The target is a B30.2/SPRY domain-containing protein from Cyprinidae.

Target sequence: MEKAARVEFFTDLVHSIERLDVTLDPDTAHPNLILSDYRKQVRFGEVSQDLQDNPERFDSGVCVLGKERFSSGGFYFEVQVKGKTDWDLGVVRQSINRKEKIAGSSSDGYWIVILRNGNEYKAFAGPSVSLSLRVKPQRVGVFVDYEEGLVSFYDVESSSHIYSYTDQSFIEKLLSISRPTDHHTCQLQ

Starting minibinder: DEEDELGDLLEDEKLMKFLFQEAFPKFLAFAEKIREQERKNGKLSEEEVIRQTVEFLKEIKKELQ

All structures and binding effects described here are computed predictions, not measurements.

## Step 1: Across three helices

Binder L10 rests on target R6, V7 and F10, and T53 on target F10. Binder R35 hydrogen-bonds to the target backbone at V14 and I17, while E32 has no stable partner. What affinity change is expected from L10→A, E32→R, R35→H and T53→S?

An increase, so this design becomes the template, the basis for further substitutions. R32 forms salt bridges with target E18 and E78, A10 makes a backbone hydrogen bond to target R6, and H35 and S53 retain target V14 and F10, respectively. Placing a positive charge beside acidic residues probably helps, though no substitution is isolated.

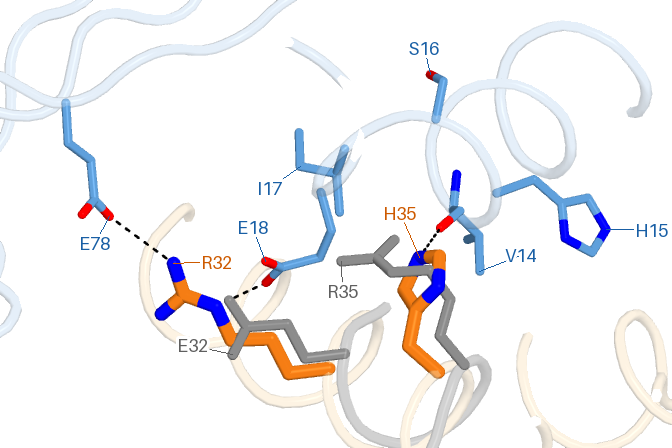
R35→H and E32→R near target V14, E18 and E78, with old side chains gray, new ones orange and target residues blue. Here and below, any dashes link polar atoms that lie close in one sampled model; a bond that most other predictions lack is treated as absent in the text.

## Step 2: Hydroxyl, charge and size

Binder E3 grazes target V7, Q21 meets target L150 and H161, F24 nestles against target Y76, F143 and Y154, and L57 touches target F10. Would E3→R, Q21→A, F24→Y and L57→V likely compromise the hold?

Yes, severely, by prediction, so the template stays. Each position keeps its partners, although binder A10 and E11 lose hydrogen bonds. These contacts do not single out a cause.

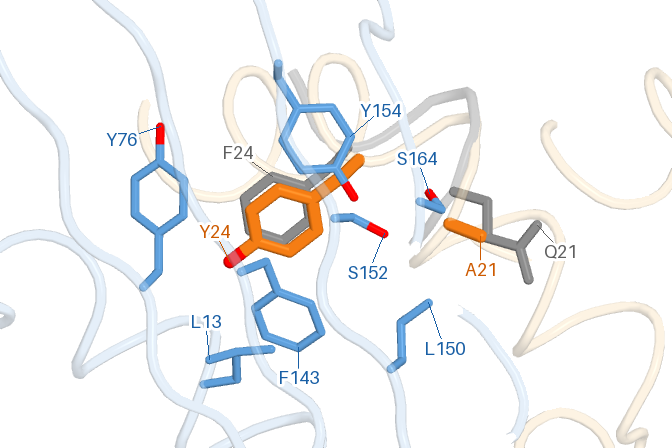
Q21→A and F24→Y near target Y76, F143, L150 and Y154.

## Step 3: Around the acidic patch

Binder A10 touches target R6, L28 lies on target I17 and Y76, R32 pairs with target E18 and E78, and H35 bonds to target V14. Should A10→L, L28→F, R32→K and H35→R make binding worse than the template's?

Yes, weaker binding is predicted, and they are dropped. K32 touches target E18 without forming salt bridges. R35 pairs with E18 but approaches the target's positive R19. Poorer charge matching may contribute.

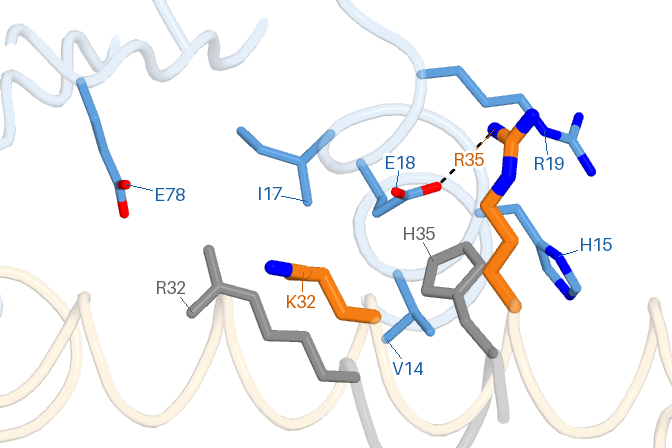
H35→R and R32→K near target E18, R19 and E78.

## Step 4: A ring at 21

Binder Q21 leans on target L150 and makes a backbone hydrogen bond to H161. Is Q21→F likely to make the binder stickier?

No, likely less sticky, so Q21 stays. F21 touches target L150 and T166 but loses the hydrogen bond. The rigid ring may fit awkwardly against the target's strands.

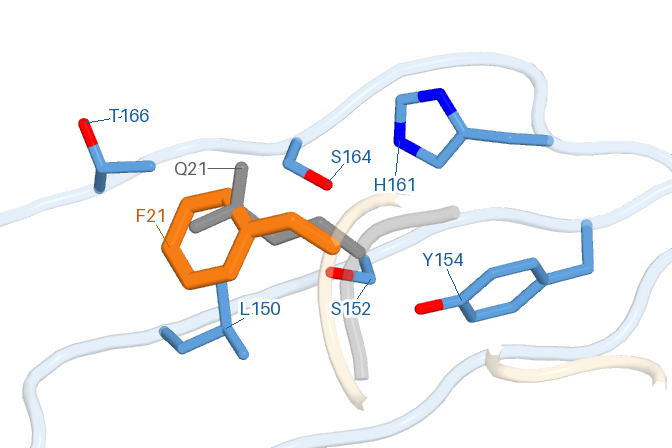
Q21→F near target L150, H161 and T166.

## Step 5: Tyrosine for phenylalanine

Binder F24 sits among target Y76, F143 and Y154, and F56 against target F10. Do F24→Y and F56→Y strengthen the hold?

No, modelled binding gets far weaker, and neither is kept. Both rings retain their partners, leaving the loss unexplained by contacts. Step 2 also includes F24→Y, suggesting a cost for burying a hydroxyl there, though it is never tested alone.

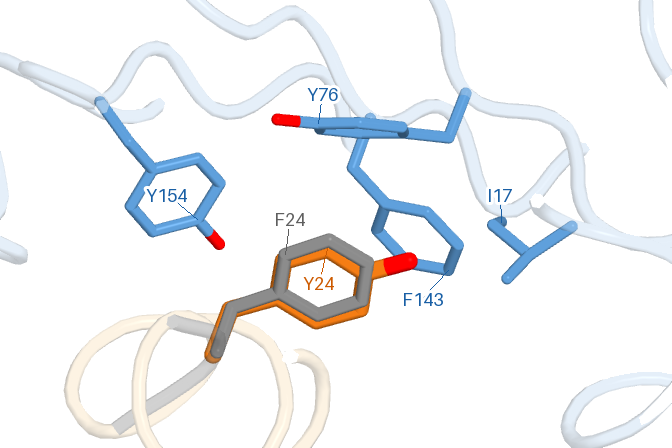
F24→Y near target I17, Y76, F143 and Y154.

## Step 6: Along the first helix

Binder L6 touches target V7, while E11 contacts target K3 and R6. How is affinity expected to change with L6→F and E11→D?

It should rise, and both enter the template. F6 spreads across target V7, F10 and T11. D11 forms a salt bridge with target R6, despite nearing the target's negative E2. Broader nonpolar coverage, the charge pair or both could be responsible.

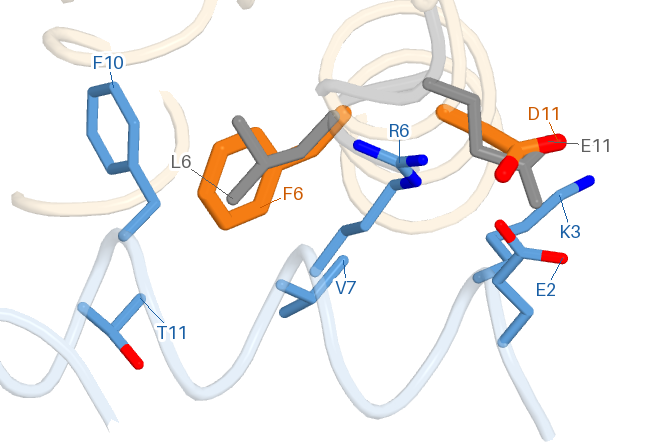
E11→D and L6→F near target E2, R6, V7, F10 and T11.

## Step 7: Flexible side chains

Binder F20 contacts target F9, L13, F143 and Y154, and Q21 meets target L150, Y154 and H161. Binder H35 bonds to target V14, and L57 touches target F10. Would F20→M, Q21→M, H35→Q and L57→R likely loosen the grip?

Yes, greatly, in the prediction, and all are discarded. No reliable bound arrangement emerges, so new contacts cannot be read. Removing a ring and placing charge by a nonpolar surface are plausible causes.

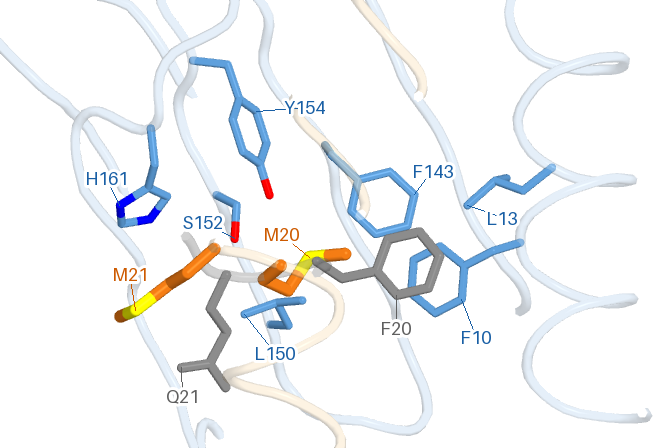
F20→M and Q21→M near target L13, F143, L150 and Y154.

## Step 8: Redistributing bulk

Binder F27 covers target F10, L13 and V14, and L28 touches target I17 and Y76. Should a design with F27→V and L28→W bind worse than the template?

Yes, it should bind far worse, so it is set aside. W28 additionally reaches target L13 and L20, but V27 retains only target F10. Valine may leave a gap, or tryptophan may crowd its neighbors.

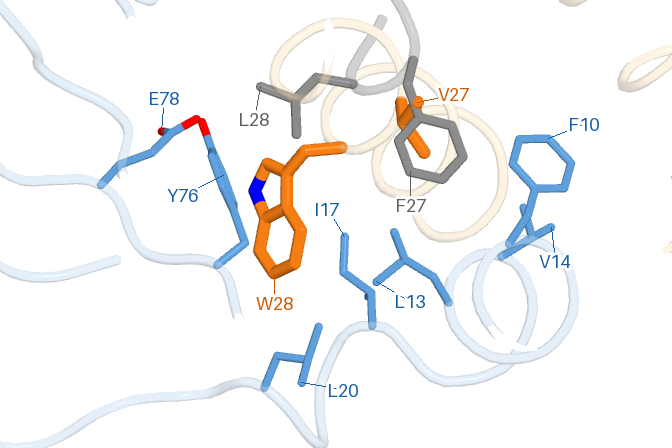
L28→W and F27→V near target F10, L13, V14, I17 and Y76.

## Step 9: A more positive binder

Binder A10 sits against target R6 and V7, while E13 makes no lasting contact. Are A10→K and E13→Q likely to make the binder stickier?

No, likely much less sticky, and the template stands. K10 reaches target F10 and the backbone of R6, while Q13 stays unengaged. Binder F30 and F56 lose target F10, suggesting that the long lysine intrudes on their packing.

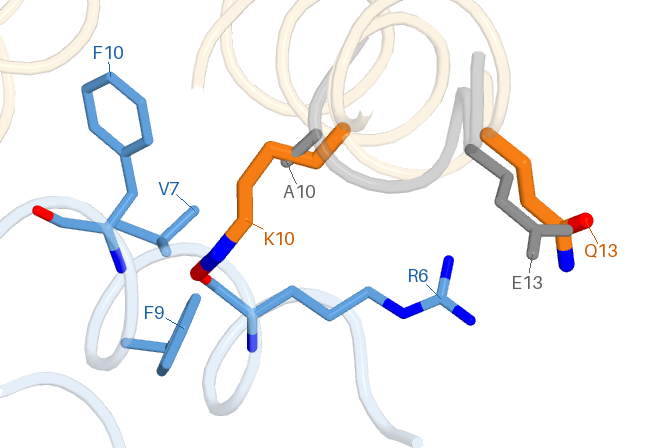
A10→K and E13→Q near target R6, V7 and F10.

## Step 10: Phenylalanine in a new context

Binder Q21 now makes backbone hydrogen bonds to target Y154 and H161, besides touching L150. Does Q21→F strengthen this template's hold?

No, computed binding is far weaker, and Q21 remains. F21 contacts target L150, S164 and T166 but makes neither bond. The ring may keep the binder from settling against the strands.

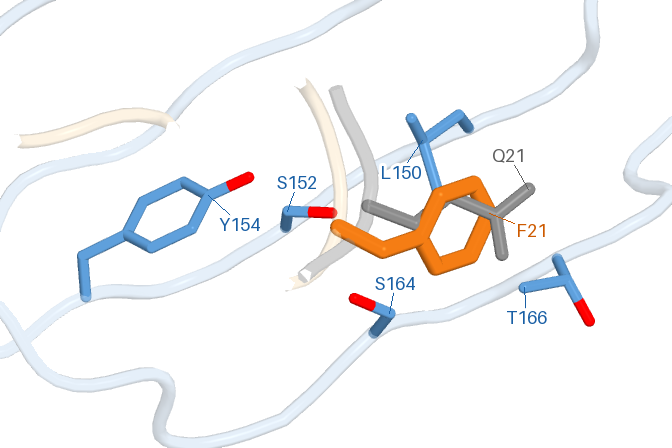
Q21→F near target L150, Y154, S164 and T166.

## Step 11: An amide and an alanine

Binder D11 pairs with target R6, and F30 lies on target F10 and V14. What should D11→N and F30→A do to affinity?

A large decrease is expected, so neither is adopted. N11 touches only target K3, and A30 has no persistent partner. Losing the salt bridge and losing the ring's packing could each contribute.

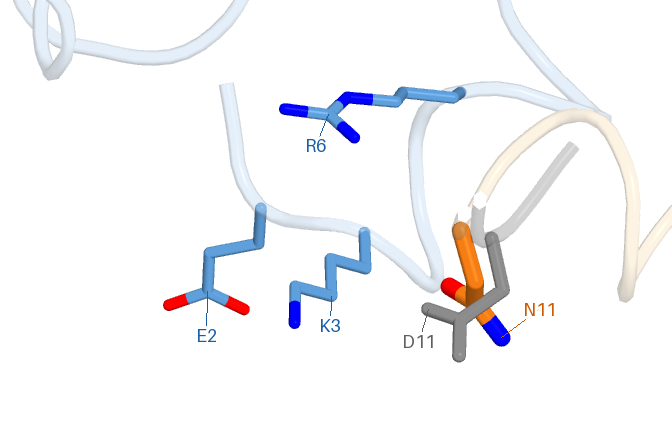
D11→N near target E2, K3 and R6.

## Step 12: Branching at 21

Binder Q21 still contacts target L150, Y154 and H161. Would Q21→I likely compromise the hold?

Unlikely; the hold would probably tighten, and I21 joins the template. It retains target L150 and the backbone bond to Y154, while binder F24 and F27 gain contact with target I17. The bond to target H161 disappears, so its loss alone cannot explain phenylalanine's results. A compact nonpolar side chain may seat the helix better.

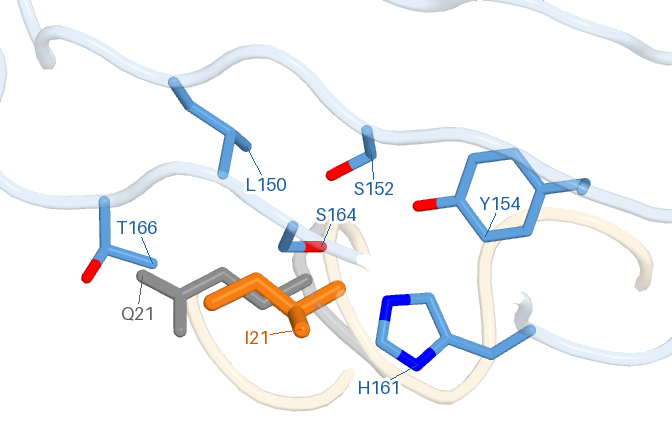
Q21→I near target L150, Y154 and H161.

## Step 13: An isomer and a proline

Binder I21 meets target L150 and Y154, and P25 rests on target Y154 and S159. Should I21→L and P25→I leave binding worse than the template's?

Yes, far worse by prediction, and both are dropped. L21 trades its contacts for a backbone bond to target H161, while I25 adds target Y76 and V156. Distant binder F6 and D8 lose contacts, so altered branching or proline's removal may shift the whole binder.

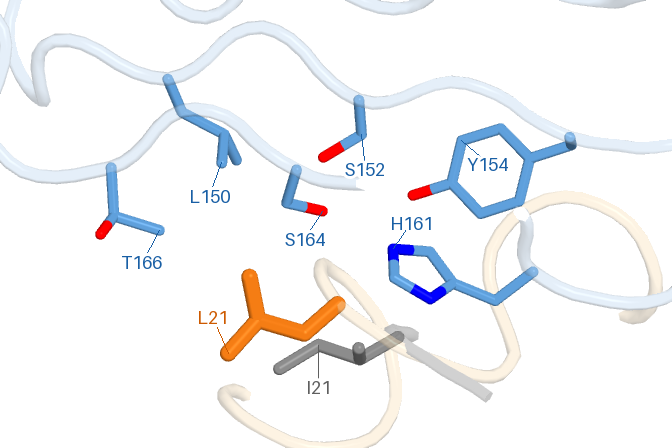
I21→L near target L150, Y154 and H161.

## Step 14: The small residues

Binder A10 touches target R6 and V7, and S53 touches target F10. Are A10→D and S53→L likely to give a stickier binder?

No, probably a far less sticky one, so the template is unchanged. L53 keeps target F10, but D10 disengages and binder F6 loses target V7, F10 and T11. Added charge or bulk may displace the first helix.

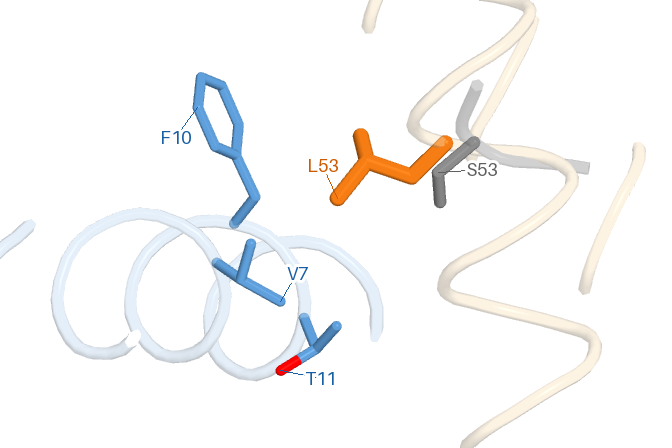
S53→L near target V7, F10 and T11.

## Step 15: A neutral residue at 32

Binder R32 forms salt bridges with target E18 and E78. Does R32→N strengthen the grip?

No, predicted binding weakens sharply, and R32 stays. Short, neutral N32 finds no stable partner. This lone substitution supports the inference that arginine's charge and reach matter here.

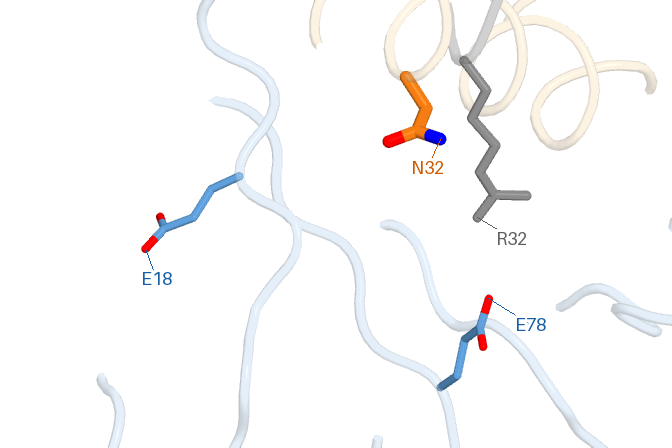
R32→N near target E18 and E78.

## Step 16: Exchanging rings and charges

Binder F6, F27 and S53 all touch target F10, with the rings also covering nearby helix residues, while binder R32 pairs with target E18 and E78. What affinity change is expected from F6→R, F27→M, R32→Y and S53→L?

A steep predicted fall, and none is kept. The binder cannot be placed on the target with confidence, so lost aromatic packing and charge pairing are only possible explanations.

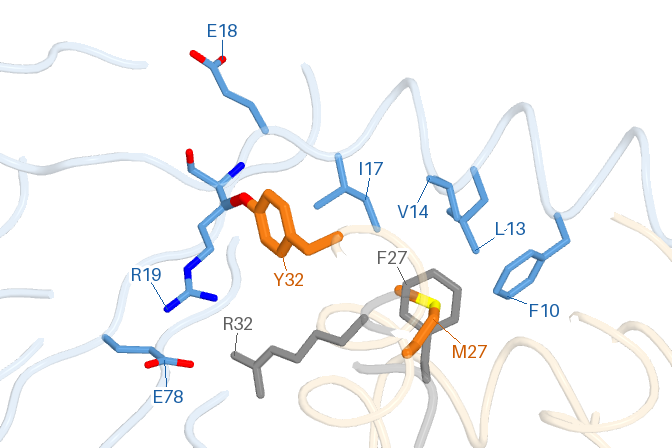
F27→M and R32→Y near target F10, I17, E18 and E78.

## What the predictions favor

The best design comes from step 12 and is predicted to bind far better than the start. It carries L6→F, L10→A, E11→D, Q21→I, E32→R, R35→H and T53→S.

Its sequence: DEEDEFGDLADDEKLMKFLFIEAFPKFLAFARKIHEQERKNGKLSEEEVIRQSVEFLKEIKKELQ

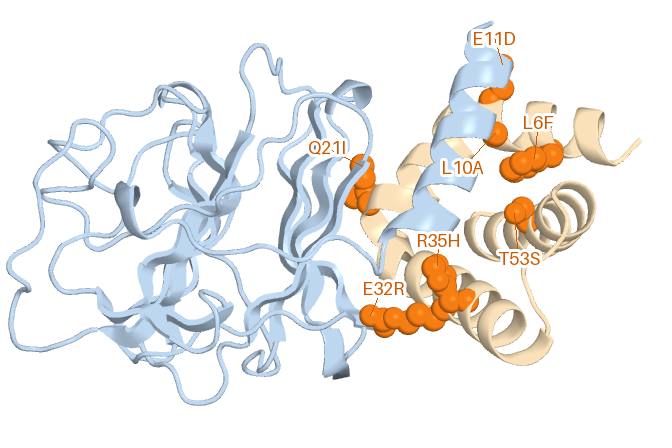
The whole final complex, with the target pale blue, the binder pale orange and side chains that differ from the start as orange spheres.

The predictions favor a broad nonpolar face. Binder phenylalanines at 6, 27 and 30 cover the target helix around F10, supported by binder L19, F56 and L57. Binder F20 and F24 meet target F143 and Y154, with the binder's P25 and L28 alongside.

The clearest preferences, each isolated by a single substitution, are isoleucine at binder position 21, against target L150, and arginine at 32, reaching target E18 and E78. Combined substitutions suggest aspartate at binder position 11 for target R6, histidine at 35 beside target V14, and small residues at binder positions 10 and 53.

In the binder, the predictions argue against phenylalanine at 21 and a short neutral residue at 32. More tentatively, they disfavor tyrosine at 24, replacing P25, adding bulk or charge at 10 and 53, and removing the rings that cover the target's nonpolar surface.